# Side-chain swaps in a minibinder against a Bacteroidales pyrophosphokinase

The target is 2-amino-4-hydroxy-6-hydroxymethyldihydropteridine pyrophosphokinase from Bacteroidales.

Target sequence: MDKSISCTIGLGSNTPDREYQITKAIEHICAYLQKCSISSVYESEACNGKDKPYLNAVIHGSTTHDYDTVVKFLKDWEAECGRTQVDTLEGIIPIDLDLVIWDEHIKRPKDFERHYFNLGYRELLAKGAYETM

Starting minibinder sequence: QERARQRAEAERLLARGGRPVHGRTALLVEVEDGSYVLIALDPPDDPDAREINARLFRLERAGSFLRLVSEERFRVPAPRR

Every structure and every verdict on binding below comes from computation, and none has been measured.

(1) A26G/L27V shortens two neighbours in the binder's first strand, where A26 grazes target L125 and Y130, and L27 rests against target Y121 and Y130. The mutant ranks lower than the starting design, which remains the current lead. No reliable complex emerges, possibly because the smaller side chains cover this hydrophobic patch less well.

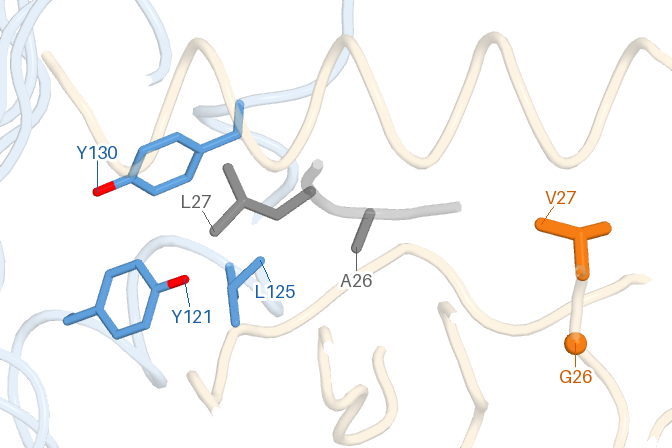
A26G/L27V is laid onto the lead's pose near target Y121, L125 and Y130, with old side chains gray, new ones orange and target residues blue. In every panel, a dashed line is a polar contact in that particular model; a bond that most other predictions lack is treated as absent in the text.

(2) L28M replaces a first-strand leucine that only brushes target E104. The swap is predicted to be tolerated, without gain, and is not kept. Methionine makes the same marginal contact, as seems reasonable for a nonpolar residue of similar size.

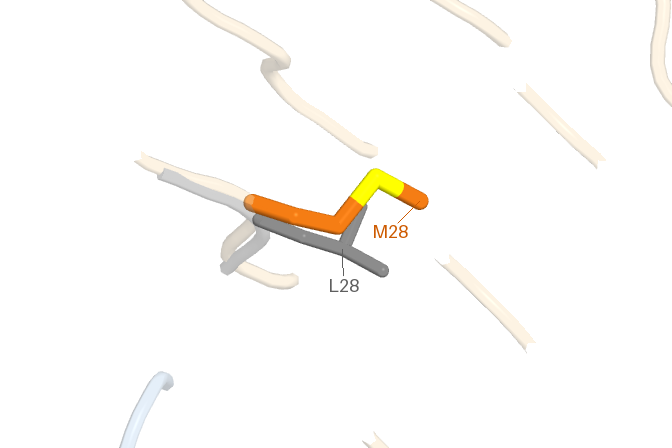
L28M is shown with no target residue near enough to draw.

(3) P77I alters the fourth strand, where the proline lightly touches target A126. This mutant is expected to be a weaker binder. It cannot be placed on the target with confidence, and so faint an original contact does not explain why. Proline's restraint on the backbone may matter.

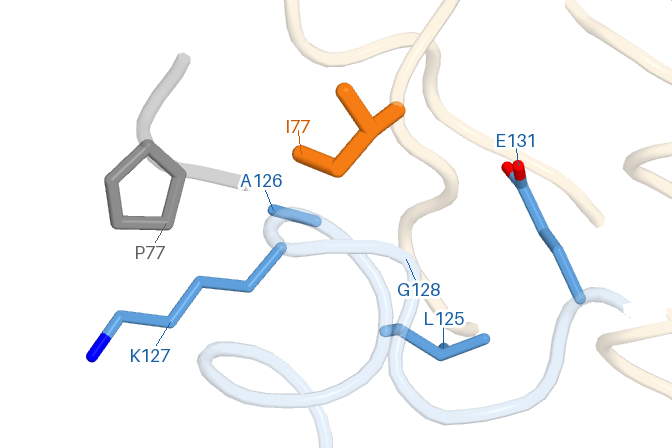
P77I is overlaid on the lead's pose beside target L125, A126 and K127.

(4) R58F exchanges the third-strand arginine that forms a salt bridge with target E113. The swap is predicted to be damaging. The binding mode becomes uncertain, probably because phenylalanine offers the glutamate neither a positive charge nor a hydrogen bond.

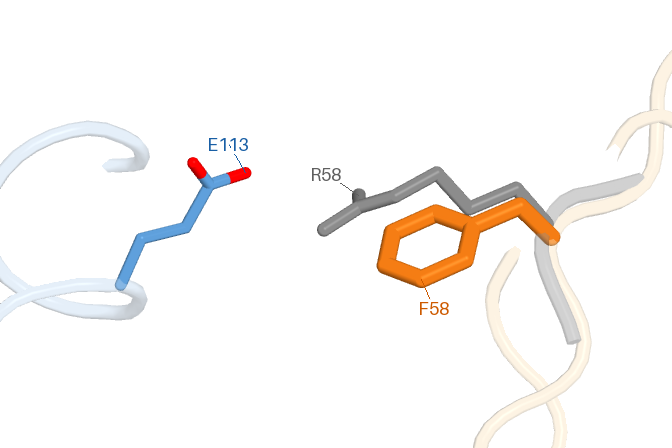
R58F is laid onto the lead's pose next to target E113.

(5) A26Y puts an aromatic ring in place of the first-strand alanine that skims target L125 and Y130. Predicted binding is weaker. No dependable arrangement of the two proteins is found, and tyrosine may be too bulky for this site.

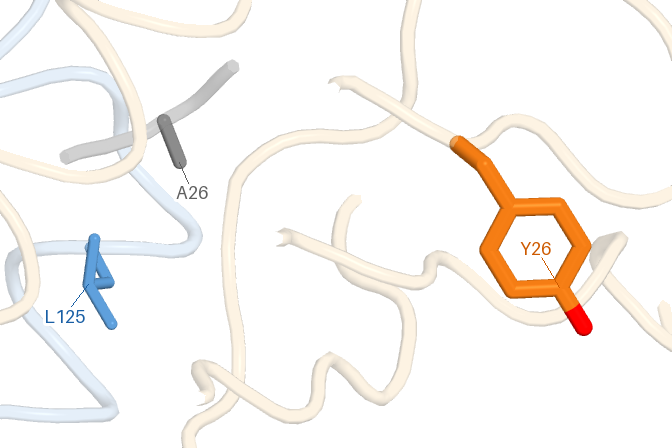
A26Y is superimposed on the lead's pose near target L125.

(6) E72Q/P77A changes two fourth-strand residues: E72, which pairs with target R122, and P77, at the edge of target A126. Together the swaps are expected to hurt. The complex is poorly defined, which could reflect the lost charge pair or, as in mutant 3, the missing proline.

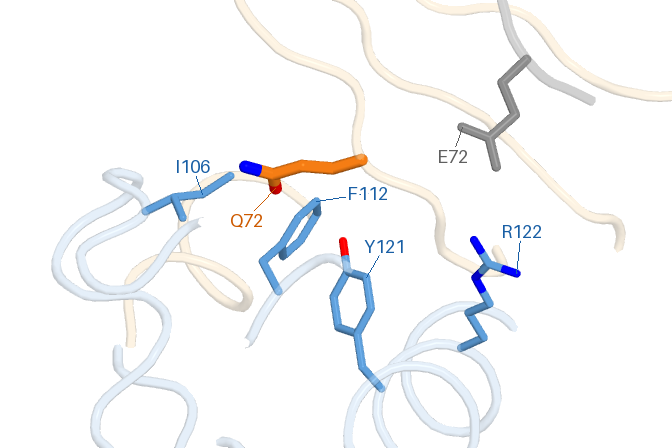
E72Q is overlaid on the lead's pose with target I106, F112, Y121 and R122.

(7) V31Y/F74Q replaces a loop valine lying against target P109 and a fourth-strand phenylalanine lying against target R122. The mutant ranks lower. Its position on the target is unresolved. Tyrosine might crowd the loop, or glutamine might be a poor substitute for a flat ring along the arginine.

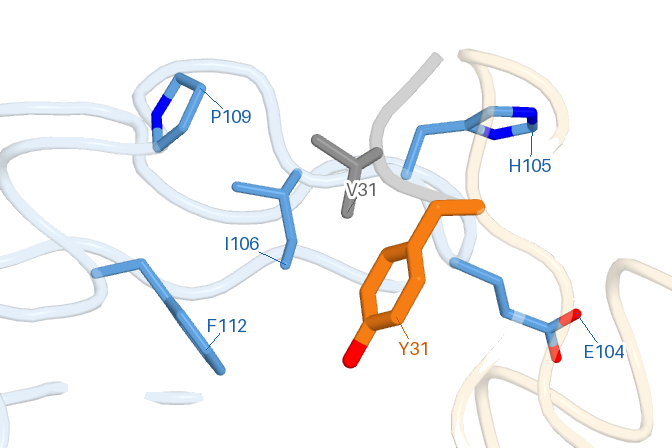
V31Y is laid onto the lead's pose near target I106, P109 and F112.

(8) A26I/V29S alters the first strand, where A26 grazes target L125 and Y130, and V29 sits against target E104 and I106. The mutant is predicted to bind far more tightly and becomes the current lead, carrying both swaps forward. S29 contacts target H105 and makes backbone hydrogen bonds with target E104 and I106, a role held by binder E30 at the start. I26 only skims target Y121 and L125, while binder L41 gains contact with target L125. The strand appears to have shifted into a better register with the target loop, although neither swap can be credited alone.

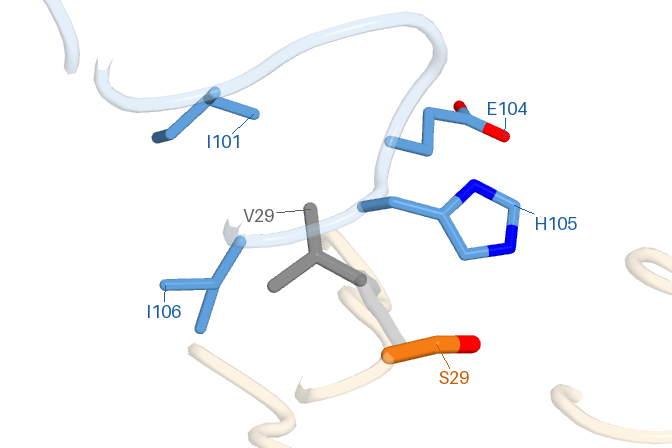
V29S is shown with target I101, E104, H105 and I106.

(9) S29Q/V76A changes the serine whose backbone pairs with target E104 and I106, and a fourth-strand valine resting on target R122. The result is expected to be a weaker binder than the current lead. Q29 keeps the backbone bonds, and A76 meets target A126 instead of R122. Binder R24, I26 and I52 gain contacts, while L41 and P79 lose theirs with target L125 and Y130. Less nonpolar bulk at position 76 may contribute, but these mixed changes give no clear cause.

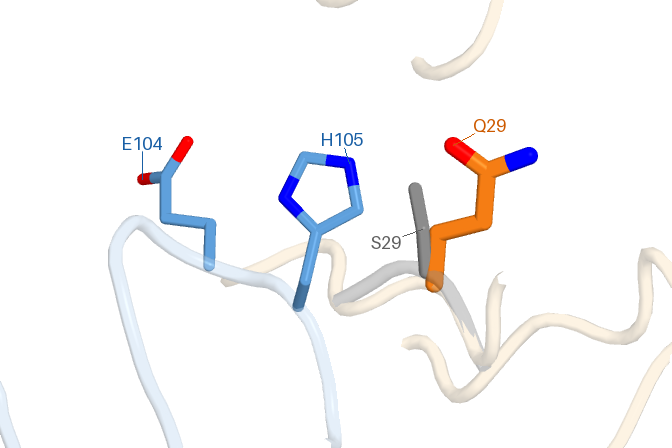
S29Q appears beside target E104 and H105.

(10) R24K/R58K swaps a loop arginine that brushes target A129, E131 and T132, along with the arginine paired with target E113. The mutant ranks about level with the current lead and is not adopted. K24 stays peripheral and K58 keeps the salt bridge, which suggests, alongside R58F, that positive charge is what position 58 needs. Binder E30 gains contact with target I106, and binder L41 loses its contact with target L125.

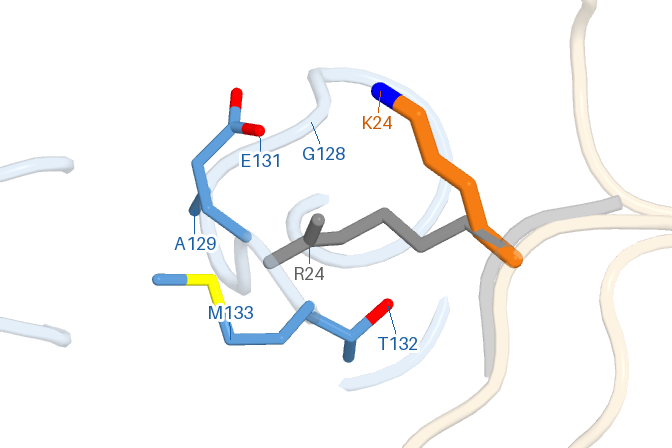
R24K is shown near target A129, E131 and T132.

(11) L27R/P79I replaces a first-strand leucine, now only just touching target E104, and a loop proline seated on target A126 and Y130. The pair is predicted to be severely damaging. No trustworthy complex results. A new charge may disturb the strand, or the loop may lose a shape that proline supported.

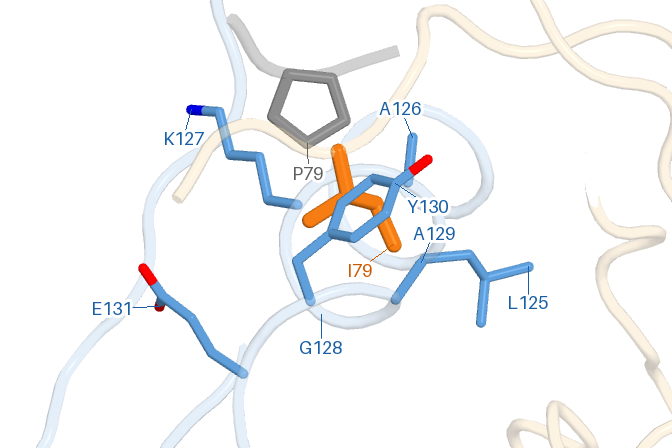
P79I is overlaid on the lead's pose beside target residues L125 through E131.

(12) V37K/E72T changes a second-strand valine nestled against target I106 and F112, and the glutamate paired with target R122. This mutant ranks far lower. It has no convincing bound position, plausibly because lysine brings a charge into a hydrophobic contact while threonine gives up a salt bridge.

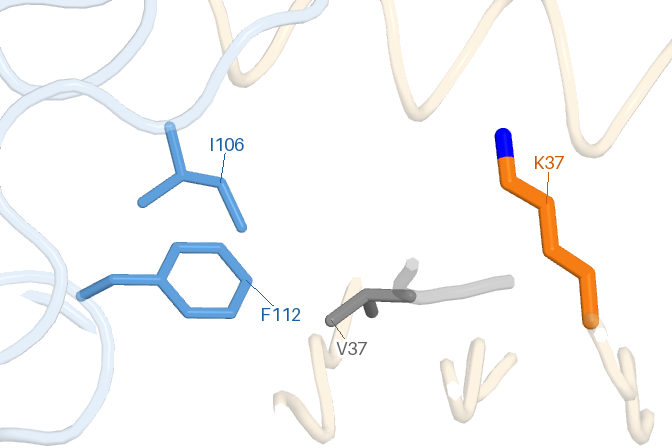
V37K is laid onto the lead's pose with target I106 and F112.

(13) R24Q/L41K alters the loop arginine that grazes target A129, E131 and T132, and the second-strand leucine on target L125. The mutant is predicted to bind much more weakly. Yet K41 forms a salt bridge with target E131 and a hydrogen bond to the backbone of target L125, while Q24 stays marginal. Binder I26 and E30 gain contacts, and P79 no longer rests on target Y130. The new polar bonds may not repay the cost of stripping water from lysine, though the contacts alone do not explain the drop.

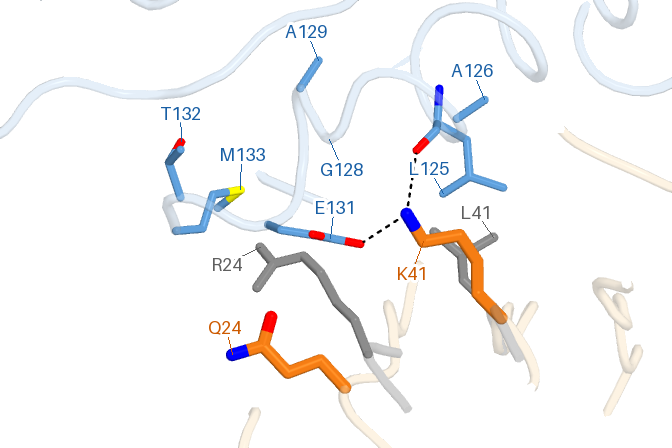
R24Q/L41K is shown with target L125, A129, E131 and T132.

(14) V37M/P44K replaces the valine on target I106 and F112, and a loop proline with no consistent target contact. The swaps are expected to hurt greatly. The complex cannot be modelled with confidence. Both replacements tried at position 37 are longer than valine, hinting at limited room, but each comes with a second swap that could be responsible.

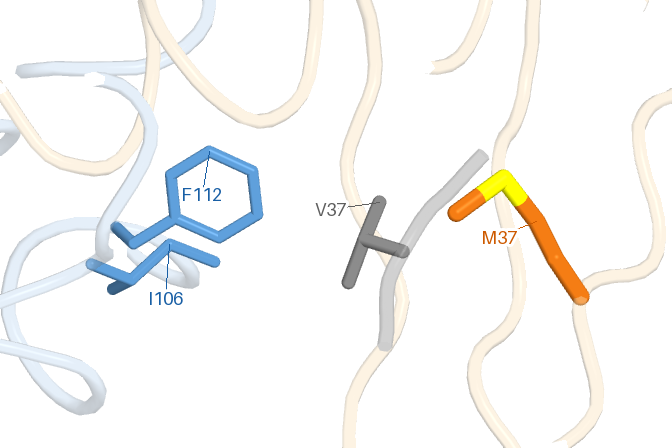
V37M is superimposed on the lead's pose with target I106 and F112.

(15) R3Y/F74S changes a first-helix arginine that forms a salt bridge with target E104 and hydrogen bonds to target E104 and H105, plus the phenylalanine on target R122. A much weaker binder is expected. Y3 lies against target E104 without those polar bonds, and S74 trades packing for a hydrogen bond to target R122. Binder I26 gains contact with target Y130 as binder P79 loses it. The lost charge and the lost aromatic surface are both plausible causes.

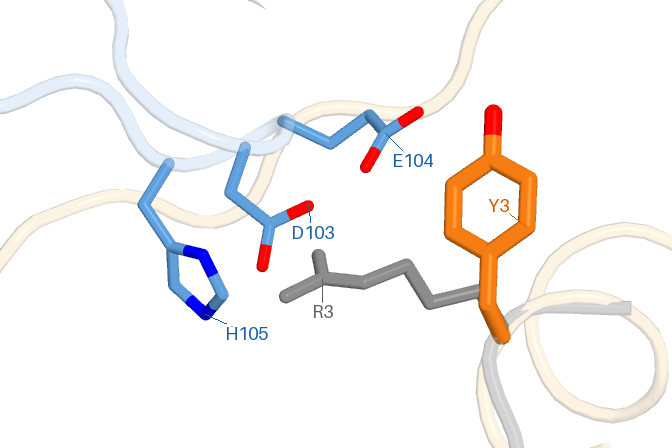
R3Y appears next to target D103, E104 and H105.

(16) G17L/E30V replaces a first-helix glycine with no lasting target contact and a first-strand glutamate close to the similarly charged target E113. The mutant ranks higher, and both swaps pass into the current lead. V30 rests on target P109, while L17 stays off the interface. Binder R24 and P77 gain contacts with target E131 and A126, respectively, as binder L41 and P79 lose theirs with target L125 and Y130. Valine probably relieves charge repulsion and leucine may steady the helix, but their contributions cannot be separated.

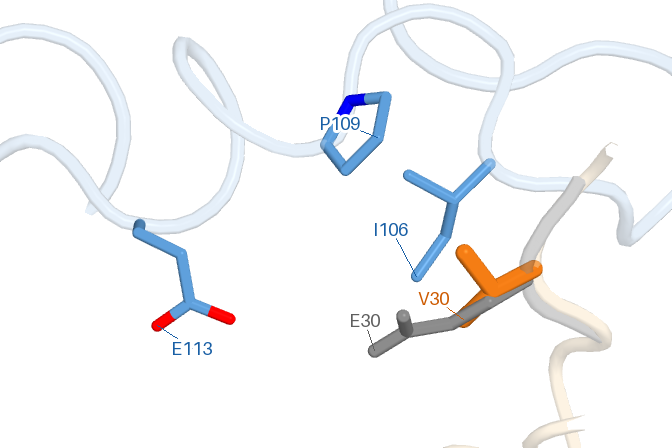
E30V is shown with target I106, P109 and E113.

(17) R3Y/L27E changes the helix arginine paired with target E104 and the strand leucine that brushes the same residue. The combination is predicted to be strongly damaging. Y3 only grazes target E104 and H105, and E27 hardly reaches target E104. Removing a positive charge and adding a negative one near this acidic loop is a likely reason, consistent with mutant 15.

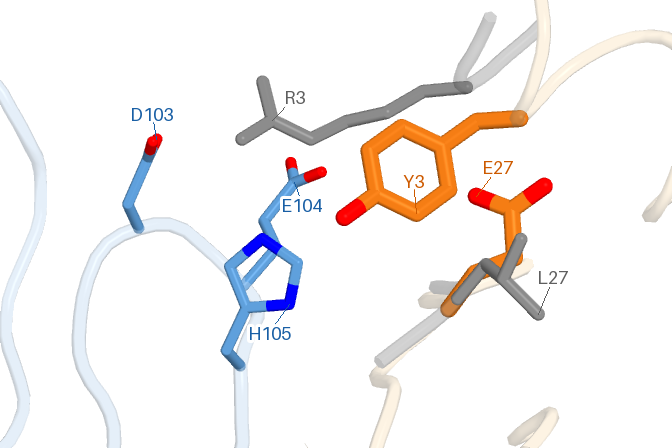
R3Y/L27E is shown beside target D103, E104 and H105.

(18) Q1S shortens the binder's first residue, which has no regular contact with the target. The swap is expected to help, and the mutant becomes the current lead. Serine makes no steady contact either, so the interface offers no explanation.

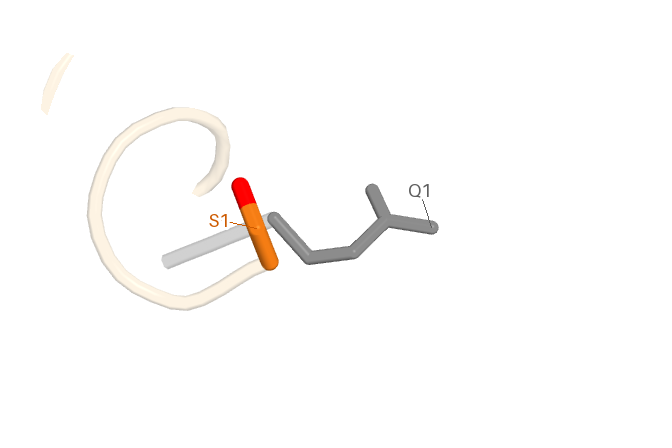
Q1S is shown with no target residue within drawing range.

The best design overall is mutant 18, which carries Q1S/G17L/A26I/V29S/E30V. It ranks far higher than the start, and its interface is predicted with confidence.

Final sequence: SERARQRAEAERLLARLGRPVHGRTILLSVVEDGSYVLIALDPPDDPDAREINARLFRLERAGSFLRLVSEERFRVPAPRR

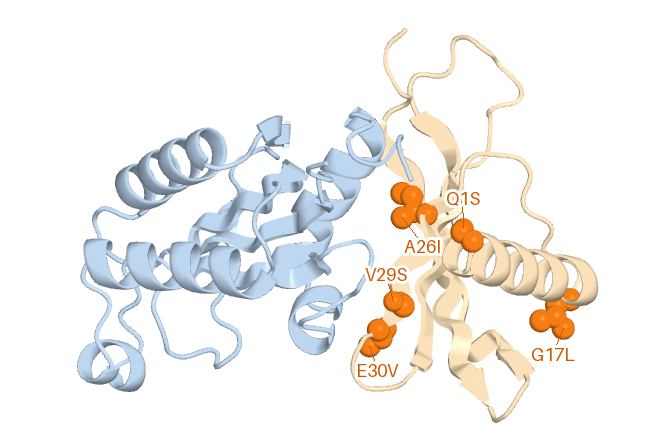
The whole final complex is shown with the target pale blue, the binder pale orange and the side chains that differ from the start as orange spheres.

The predictions favor a binder that pairs its backbone with the target loop at E104 to I106. In the final design, binder S29 and V31 supply those hydrogen bonds, the serine also bonds to target H105, and an uncharged V30 sits on target P109. Nonpolar side chains cover the adjoining surface: binder L28 and a compact V37 on target I106 and F112, I39 on target Y121 and L125, I26 on target Y130, an aromatic F74 on target R122 and L125, and V76 on target A126.

Around this core, the predictions favor complementary charges: binder R3 opposite target E104, R24 opposite target E131, arginine or lysine at position 58 opposite target E113, and E72 opposite target R122. Single swaps argue against tyrosine at binder position 26, phenylalanine at 58 and isoleucine in place of P77. Paired swaps suggest, less firmly, avoiding acidic residues near target E104 and E113, long or charged side chains at binder position 37, lysine at 41, polar replacements for F74, and the loss of the charges at 3 and 72.